A binder for ribosome-binding factor A from Bacillus velezensis faces a mixed surface, where leucine, isoleucine and aromatic side chains lie among many charged ones. The chemical problem is to cover nonpolar groups without depriving their polar neighbours of partners. All structures and binding effects described here are computed estimates that await experimental confirmation.

The target sequence is MRANRVGEQMKKELGDIISRKLKDPRIGFLTVTDVRVSGDLQIAKVYISVLGGEKKKEEALKGLEKAKGFIRSEIGSRIRLRKTPELEFEFDESIEYGNRIETLIHELHSDKPSE

The starting design, a three-helix minibinder of 77 residues, is SKKELRKELRKVMRLLLNEMKEFYKFNPSFADEMLDYLDDKIDEAKNAPEYDAEIVQLYENMRDEFEEFIEEELAKQ

Predicted structure:
């Protein structure tokens, strides 16, 4: 299975696993925005957007890291791979909608005119 | 330009609302937390040092639309 197909399938399954299978209250409202799998399929970078401020992001990451083994096990049962990639969770600050909104509000109220 | 920034802001707020609707379909137990988030944003916008009526209205519309969506989903049951 090619790395880009694996990434797309993992994005779908991770969204389901995180939303339906994890009972950790630290993992609040969170979206998997992208999954990028290395060409050798050993590492999957999972990009996360979390609804809330920095405290919610920190709590979400702690919950995800604690559950990493369970998440990998669930992925392994859902996607037939020789070895399930290691998961690395990262916040996607550039496409996180809540962060985008705050950035746009800040820019909108900047003293520096565009004209 | 400021006009372009407001256009992008409206677009990103619409995208967030759509993501909230999709998340609710699979996780309806989070509805109160999601509404609380929007209420917090409305309060923050109303009390911002640089008050902006459009931003307040955008968040209020988002909350209203999301609440209407929840009612519609409940009515399907």
């Amino acid at each position: 299975m090619r790395a880009n197909r694996v990434g797309e399938q993992m994005k779908k399954e991770l969204g389901d696993i995180i939303s339906r299978k994890l009972k950790d209250p630290r993992i609040g409202f969170l979206t998997v925005t992208d999954v990028r799998v290395s060409g050798d399929l050993q590492i999957a970078k999972v990009y996360i957007s979390v609804l809330g401020g920095e405290k919610k992001k920190e709590e979400a990451l702690k919950g995800l890291e604690k559950a990493k083994g369970f998440i990998r096990s669930e992925i392994g049962s859902r996607i037939r791979l020789r070895k399930t990639p290691e998961l690395e969770f990262e916040f996607d600050e550039s496409i996180e909608y809540g962060n985008r909104i705050e950035t746009l509000i800040h820019e909108l109220h900047s003293d520096k005119p565009s004209e | 330009s400021k006009k372009e920034l407001r256009k992008e802001l409206r677009k990103v707020m619409r995208l967030l609302l759509n993501e909230m609707k999709e998340f609710y379909k699979f996780n309806p137990s989070f509805a109160d937390e999601m509404l609380d988030y929007l209420d917090d944003k409305i309060d923050e916008a109303k009390n911002a040092p640089e008050y902006d009526a459009e931003i307040v209205q955008l968040y209020e519309n988002m909350r209203d639309e999301f609440e209407e969506f929840i009612e519609e989903e409940l009515a399907k049951q």

Initially, the binder's first helix lies along the target's helical stretch from Tyr97 to Leu108, while binder Met20, Phe23 and Met34 meet target Phe29. Each round modifies the incumbent, the best design so far.

Round 1 concerns asparagine 27 to aspartate: predicted binding holds about level. This binder loop position loses its contact with target Ser19, which suggests that the contact contributes little. The starting design remains the incumbent.

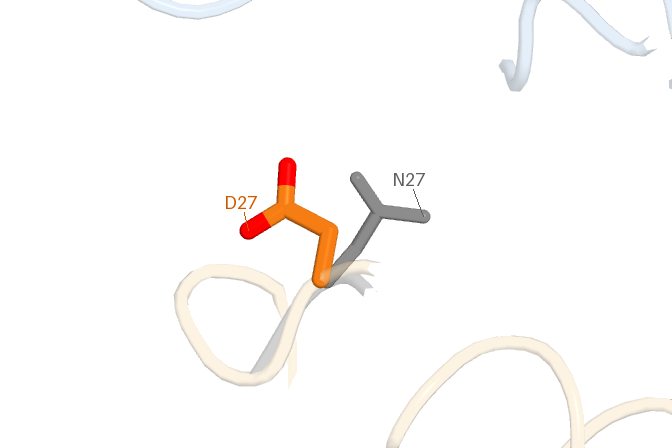
Asparagine 27 to aspartate, with the old side chain gray and the new one orange; target residues, blue in close-ups, are here too distant to be drawn. Only one of the repeated predictions is pictured each time, with dashes for its possible hydrogen bonds; the text follows the consensus of the predictions, so the two can differ.

Computed in round 2 for valine 12 to threonine, phenylalanine 23 to arginine and phenylalanine 30 to tyrosine: much tighter binding. In the first helix, binder Arg23 exchanges target Phe29 for a salt bridge to Asp92, a hydrogen bond to Ser94 and contact with Tyr47, despite the nearby positive charge of Arg36. In the second helix, binder Tyr30 meets target Asn4 and Arg36 and hydrogen-bonds to the Val37 backbone, whereas phenylalanine had no stable partner.

Binder Thr12 keeps most of valine's contacts but loses target Leu104, and the unedited binder Phe26 now reaches target Val37 and Ser38. Engagement of the target's strands plausibly explains the gain, although no single edit can be credited. All three are carried forward.

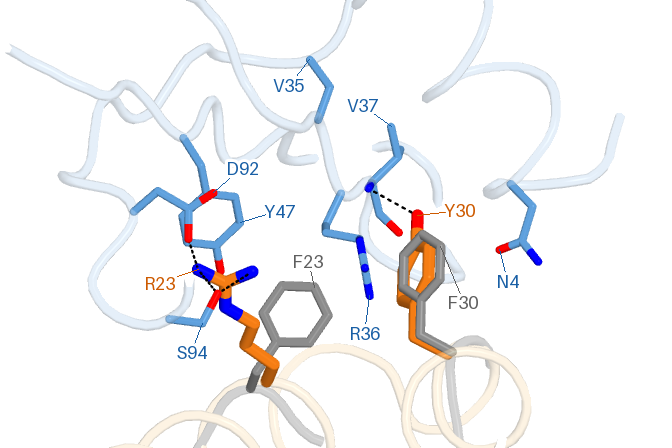
Phenylalanine 23 to arginine and phenylalanine 30 to tyrosine, with target Asn4, Arg36, Val37, Tyr47, Asp92 and Ser94.

What glutamate 8 to lysine, leucine 15 to glutamate and arginine 23 to phenylalanine do in round 3 is reduce predicted binding. Binder Lys8 still touches target Leu104, and binder Glu15 adds a salt bridge to target Arg100. However, the binder shifts, and its Phe23 lies against target Ser19, Gly28 and Phe29. Losing arginine's polar partners may outweigh the new bridge.

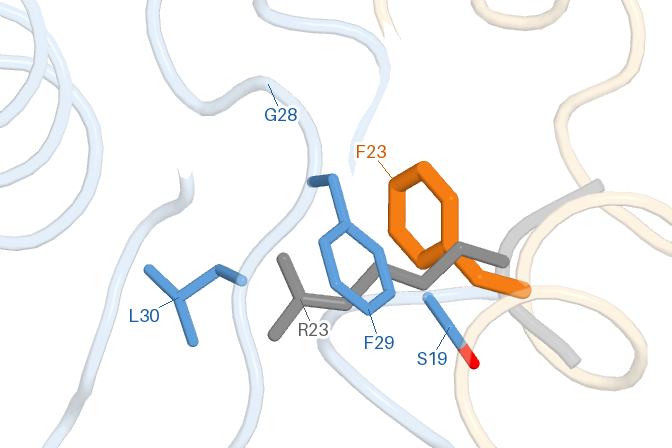
Arginine 23 to phenylalanine, with target Ser19, Gly28, Phe29 and Leu30.

The edit in round 4 is glutamate 19 to phenylalanine: predicted binding worsens. This first-helix position touches target Glu93 and Ser94 both before and after, but binder Arg23 loses its hydrogen bond to that serine. A wholly nonpolar ring may be a poor match for such polar neighbours.

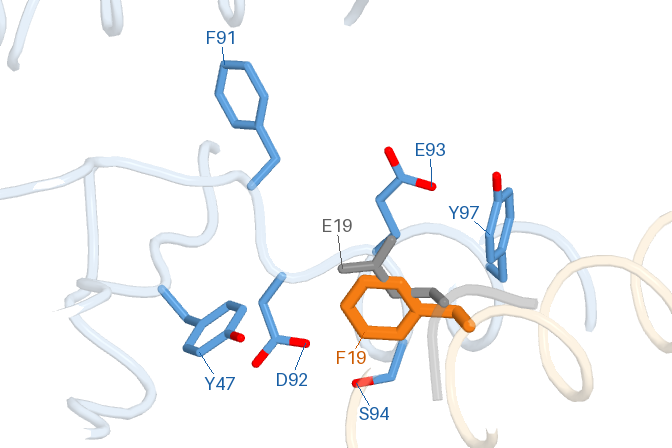
Glutamate 19 to phenylalanine, near target Glu93, Ser94 and Tyr97.

Computed in round 5 for arginine 6 to methionine, arginine 23 to phenylalanine and phenylalanine 26 to methionine: much weaker binding. Binder Met6 preserves the contact with target Leu108. In a shifted pose, binder Phe23 moves to target Phe29 and Leu30, while binder Met26 leaves the patch formed by target Arg36, Val37, Ser38, Ile43 and Lys45. The loss probably reflects two anchors being released together.

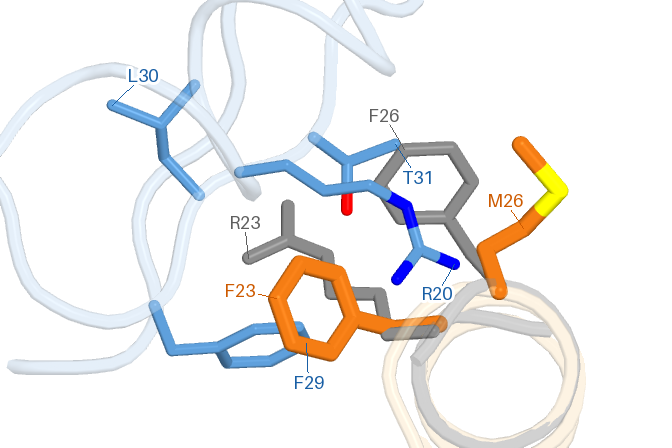
Arginine 23 to phenylalanine and phenylalanine 26 to methionine, with target Arg20, Phe29, Leu30 and Thr31.

What lysine 11 to glutamate does in round 6 is boost predicted binding. Neither side chain at this first-helix position makes a lasting contact with the target, so the contacts do not explain the gain. Glu11 joins the incumbent.

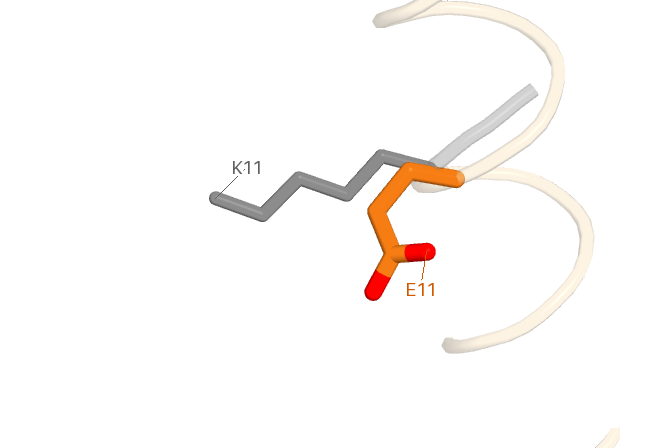
Lysine 11 to glutamate, with no target residue near enough to be drawn.

Round 7 combines arginine 23 to phenylalanine, tyrosine 30 to phenylalanine and lysine 41 to phenylalanine: predicted binding worsens greatly. Binder position 23 gives up salt bridges to target Asp34 and Asp92, position 30 its hydrogen bond to the target Val37 backbone, and position 41 its salt bridge to target Glu102. The binder shifts toward target Phe29, where new nonpolar contacts apparently fail to compensate.

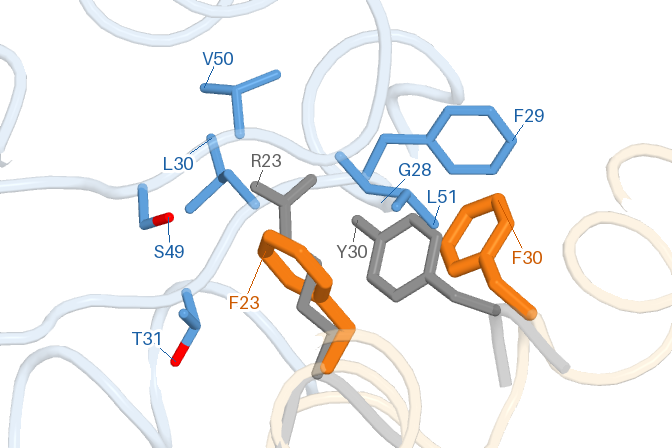
Arginine 23 and tyrosine 30 each to phenylalanine, with target Gly28, Phe29, Leu30 and Leu51.

Computed in round 8 for phenylalanine 26 to arginine, glutamate 50 to aspartate and isoleucine 55 to valine: weaker binding. The shorter binder residues Asp50 and Val55 still reach target His109 and Ile105, respectively. Binder Arg26 trades most of the ring's contacts for target Tyr47 and a salt bridge to Asp92. The pose shifts and binder Arg23 loses target Tyr47 and Ser94, so the two arginines may be competing for one site.

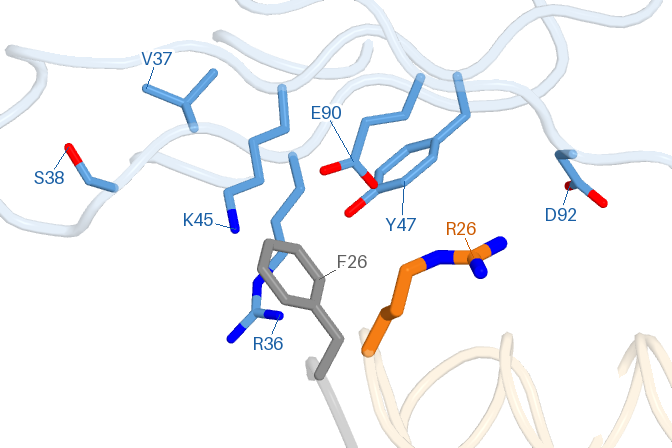
Phenylalanine 26 to arginine, with target Arg36, Lys45, Tyr47 and Asp92.

What phenylalanine 26 to tyrosine does in round 9 is sharply reduce predicted binding. The ring loses its stable seat on the target's strands, and the links from binder Asn27 to the target Val37 backbone and from binder Glu33 to target Arg36 also disappear. Since only a hydroxyl is added, the site may lack either room or a hydrogen-bond partner for it.

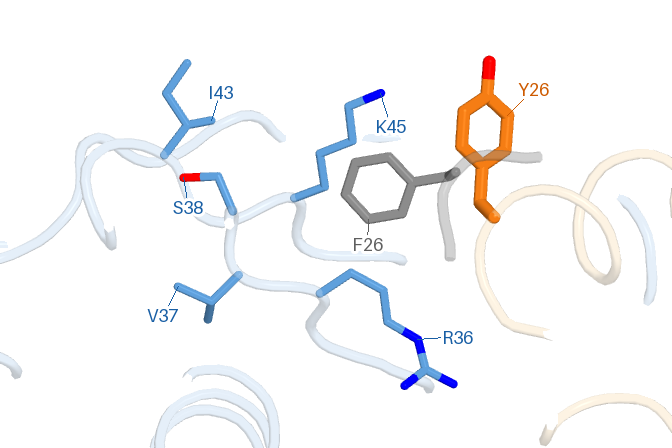
Phenylalanine 26 to tyrosine, with target Arg36, Val37, Ser38, Ile43 and Lys45.

Round 10 concerns leucine 5 to histidine, leucine 9 to phenylalanine and aspartate 52 to histidine: predicted binding falls steeply. Binder His5 gains a hydrogen bond to target Glu107, and binder Phe9 extends to target Leu108. Yet the binder's loop position 52 loses its hydrogen bond to target His109, and binder Lys2 and Arg6 lose interactions with target Leu108. The hold on this end of the target helix seems to loosen, though no one edit is isolated as the cause.

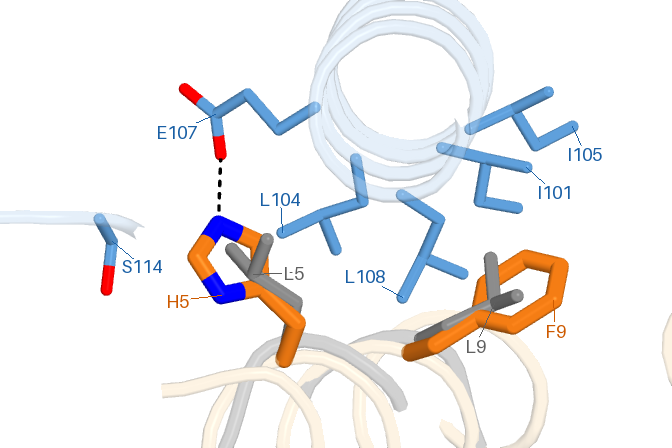
Leucine 9 to phenylalanine and leucine 5 to histidine, with target Ile101, Leu104, Ile105, Glu107 and Leu108.

Computed in round 11 for leucine 15 to serine, glutamate 19 to arginine and lysine 41 to glutamate: much weaker binding. Binder Ser15 and Arg19 both touch target Tyr97, though serine offers less nonpolar surface than leucine. The charge reversal in the second helix removes the salt bridge to target Glu102, and binder Arg23 loses its hydrogen bond to target Ser94. Any of these changes could contribute.

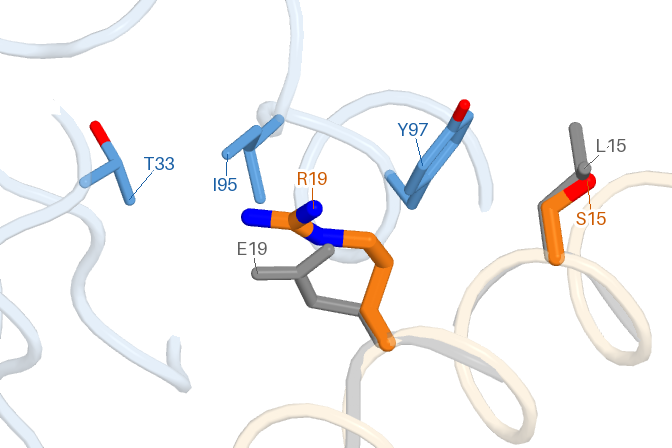
Glutamate 19 to arginine and leucine 15 to serine, with target Thr33, Ile95 and Tyr97.

What arginine 23 to tyrosine, phenylalanine 26 to serine and tyrosine 30 to leucine do in round 12 is greatly reduce predicted binding. The binder moves, leaving its Tyr23 against target Thr31, its Ser26 without a regular partner and its Leu30 grazing target Ser19. Removing the charge, ring and hydroxyl that engaged the strands is the likely cause.

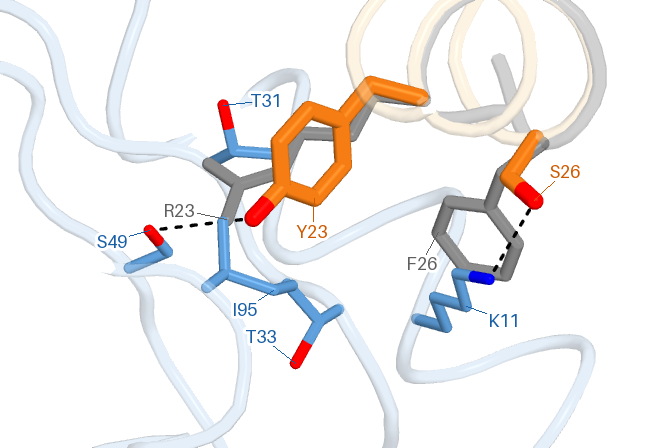
Arginine 23 to tyrosine and phenylalanine 26 to serine, with target Thr31, Thr33, Ser49 and Ile95.

Round 13 concerns leucine 9 to phenylalanine alone: predicted binding is about the same, and the incumbent stays. The ring meets target Ile101, Leu104 and Ile105, just as leucine does. This nonpolar patch appears to tolerate the extra bulk, which points to the histidines, or the combination, as the source of the loss in round 10.

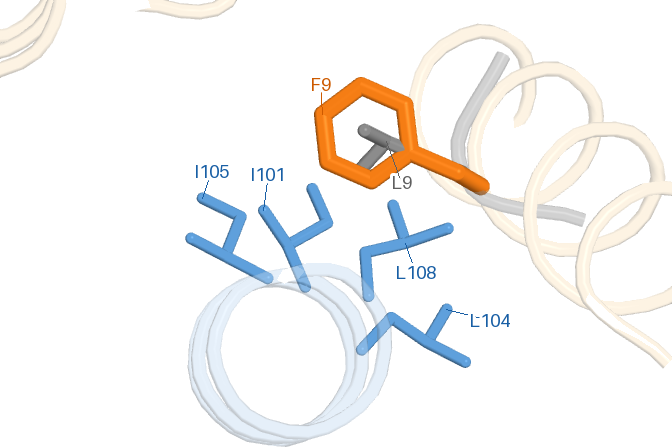
Leucine 9 to phenylalanine, with target Ile101, Leu104, Ile105 and Leu108.

Computed in round 14 for phenylalanine 26 to glutamate: much weaker binding. Although target Arg36 and Lys45 are positively charged, binder Glu26 pairs with neither and only brushes target Tyr47. Together with the other replacements here, this suggests that the patch offers mainly nonpolar contact, through the hydrocarbon parts of its side chains.

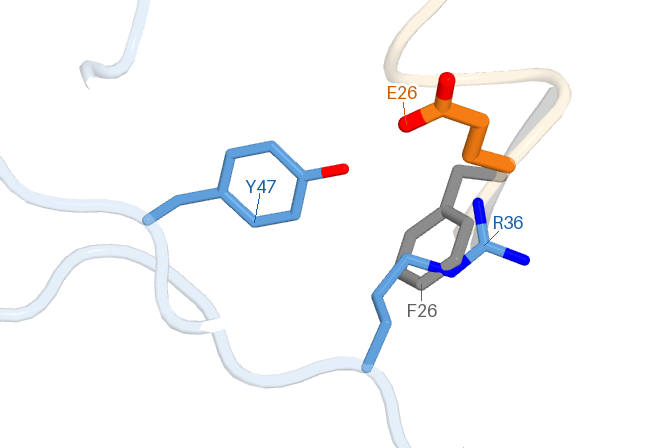
Phenylalanine 26 to glutamate, with target Arg36 and Tyr47.

What glutamate 19 to tyrosine does in round 15 is strengthen predicted binding. The edit removes a negative charge beside target Glu93, and binder Tyr19 hydrogen-bonds to that residue's backbone while resting against target Glu93, Ser94 and Tyr97. Binder Arg23 switches its hydrogen bond from target Ser94 to Tyr47, and binder Asn27 gains one to target Asn4. Because phenylalanine also removes the charge yet fares worse, albeit on an earlier incumbent, the hydroxyl probably matters. Tyr19 is carried forward.

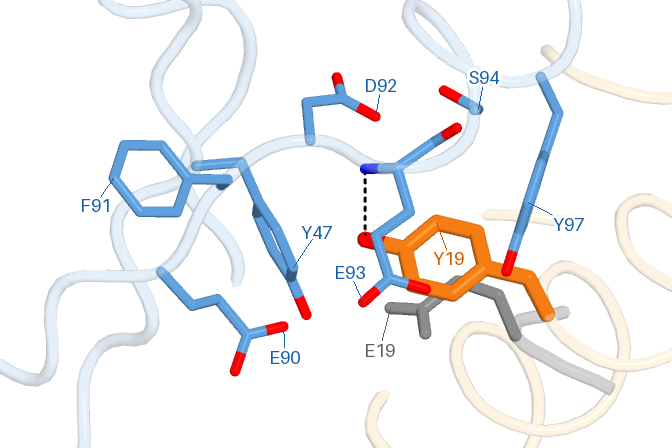
Glutamate 19 to tyrosine, with target Tyr47, Glu93, Ser94 and Tyr97.

Round 16 returns to asparagine 27 to aspartate: predicted binding worsens. Binder Asp27 gains a salt bridge to target Arg36 but forfeits hydrogen bonds to Asn4 and the Val37 backbone. An amide can donate hydrogen bonds, whereas a carboxylate cannot. The edit was neutral in round 1, presumably because the loop then lacked these partners.

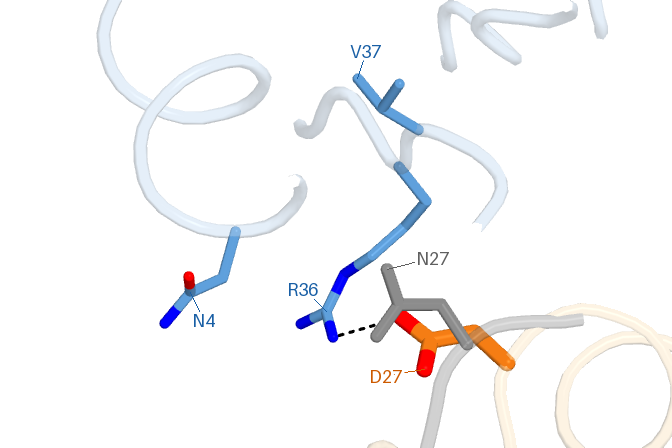
Asparagine 27 to aspartate, with target Asn4, Arg36 and Val37.

Computed in round 17 for asparagine 27 to aspartate, glutamate 50 to lysine and tyrosine 59 to tryptophan: weaker binding. Binder Lys50 retains contact with target His109, and Trp59, in the binder's third helix, settles against target Ile101, which tyrosine only skimmed. Binder Asp27 repeats the exchange seen in round 16, which may suffice to explain the decline.

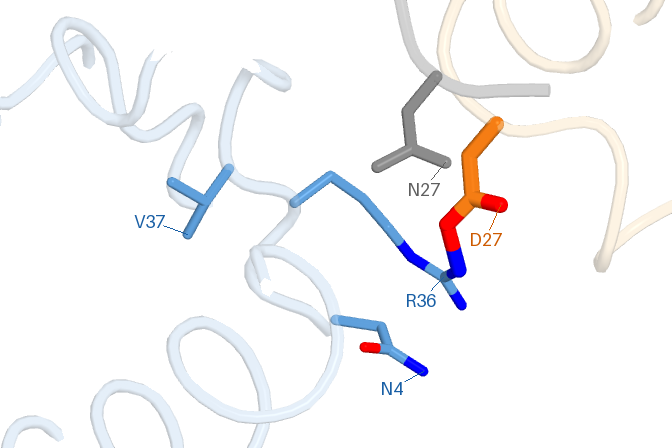
Asparagine 27 to aspartate, shown beside target Asn4, Arg36 and Val37.

What leucine 15 to valine, tyrosine 19 to aspartate and tyrosine 59 to arginine do in round 18 is sharply reduce predicted binding. Binder Val15 still meets target Tyr97, and binder Arg59 forms a salt bridge to target Glu102. Binder Asp19 hydrogen-bonds to target Ser94 but surrenders the ring's contacts and the bond to the Glu93 backbone. Binder Arg23 and Asn27 also lose hydrogen bonds, and these losses apparently outweigh the gains.

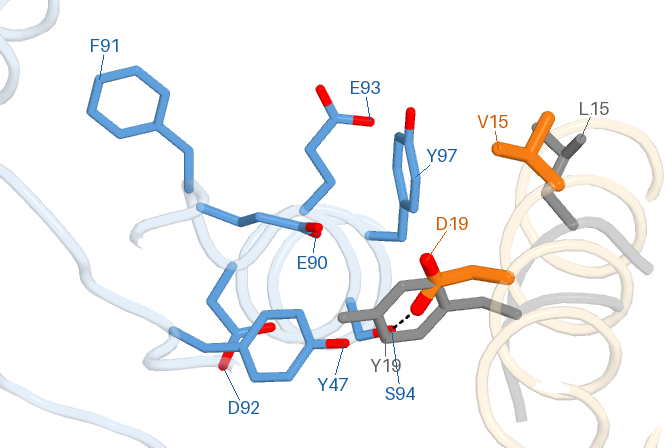
Tyrosine 19 to aspartate and leucine 15 to valine, with target Tyr47, Glu93, Ser94 and Tyr97.

The best design overall is the incumbent from round 15, which carries Glu11, Thr12, Tyr19, Arg23 and Tyr30. Its interface is modelled with confidence, and its predicted binding is far better than that of the start.

Its sequence is SKKELRKELRETMRLLLNYMKERYKFNPSYADEMLDYLDDKIDEAKNAPEYDAEIVQLYENMRDEFEEFIEEELAKQ

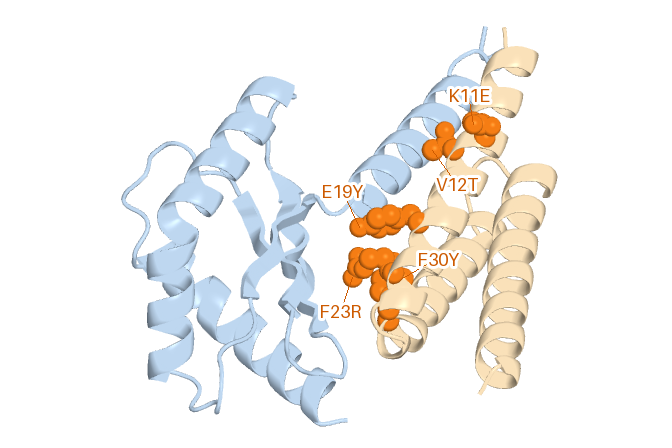
The final complex, with the target pale blue, the binder pale orange and the side chains that differ from the start as orange spheres.

The predictions favor a binder that spans both the target's helix and its strands. Along the helix, binder Leu5, Leu9, Thr12, Met13, Leu15 and Leu16 supply a largely nonpolar face, with phenylalanine tolerated at position 9. Around it, binder Glu8, Lys41 and Asp52 pair with target Arg100, Glu102 and His109, respectively, although none is tested alone. Glu11 is favored for reasons the contacts leave open, and the contribution of Tyr30 is uncertain, since it has no steady contact in the final model.

The clearest preferences are for tyrosine at binder position 19, bonding to the target Glu93 backbone, phenylalanine at 26, lying across the patch around target Val37, and asparagine at 27, bonding to target Asn4 and the Val37 backbone. Arginine at 23, between target Asp34 and Asp92, is also favored, on the evidence of combined edits. The models argue against aromatic residues at 23, polar or charged replacements at 26, even tyrosine, and a ring without a hydroxyl at 19. They also discourage gaining a salt bridge at the expense of established hydrogen bonds.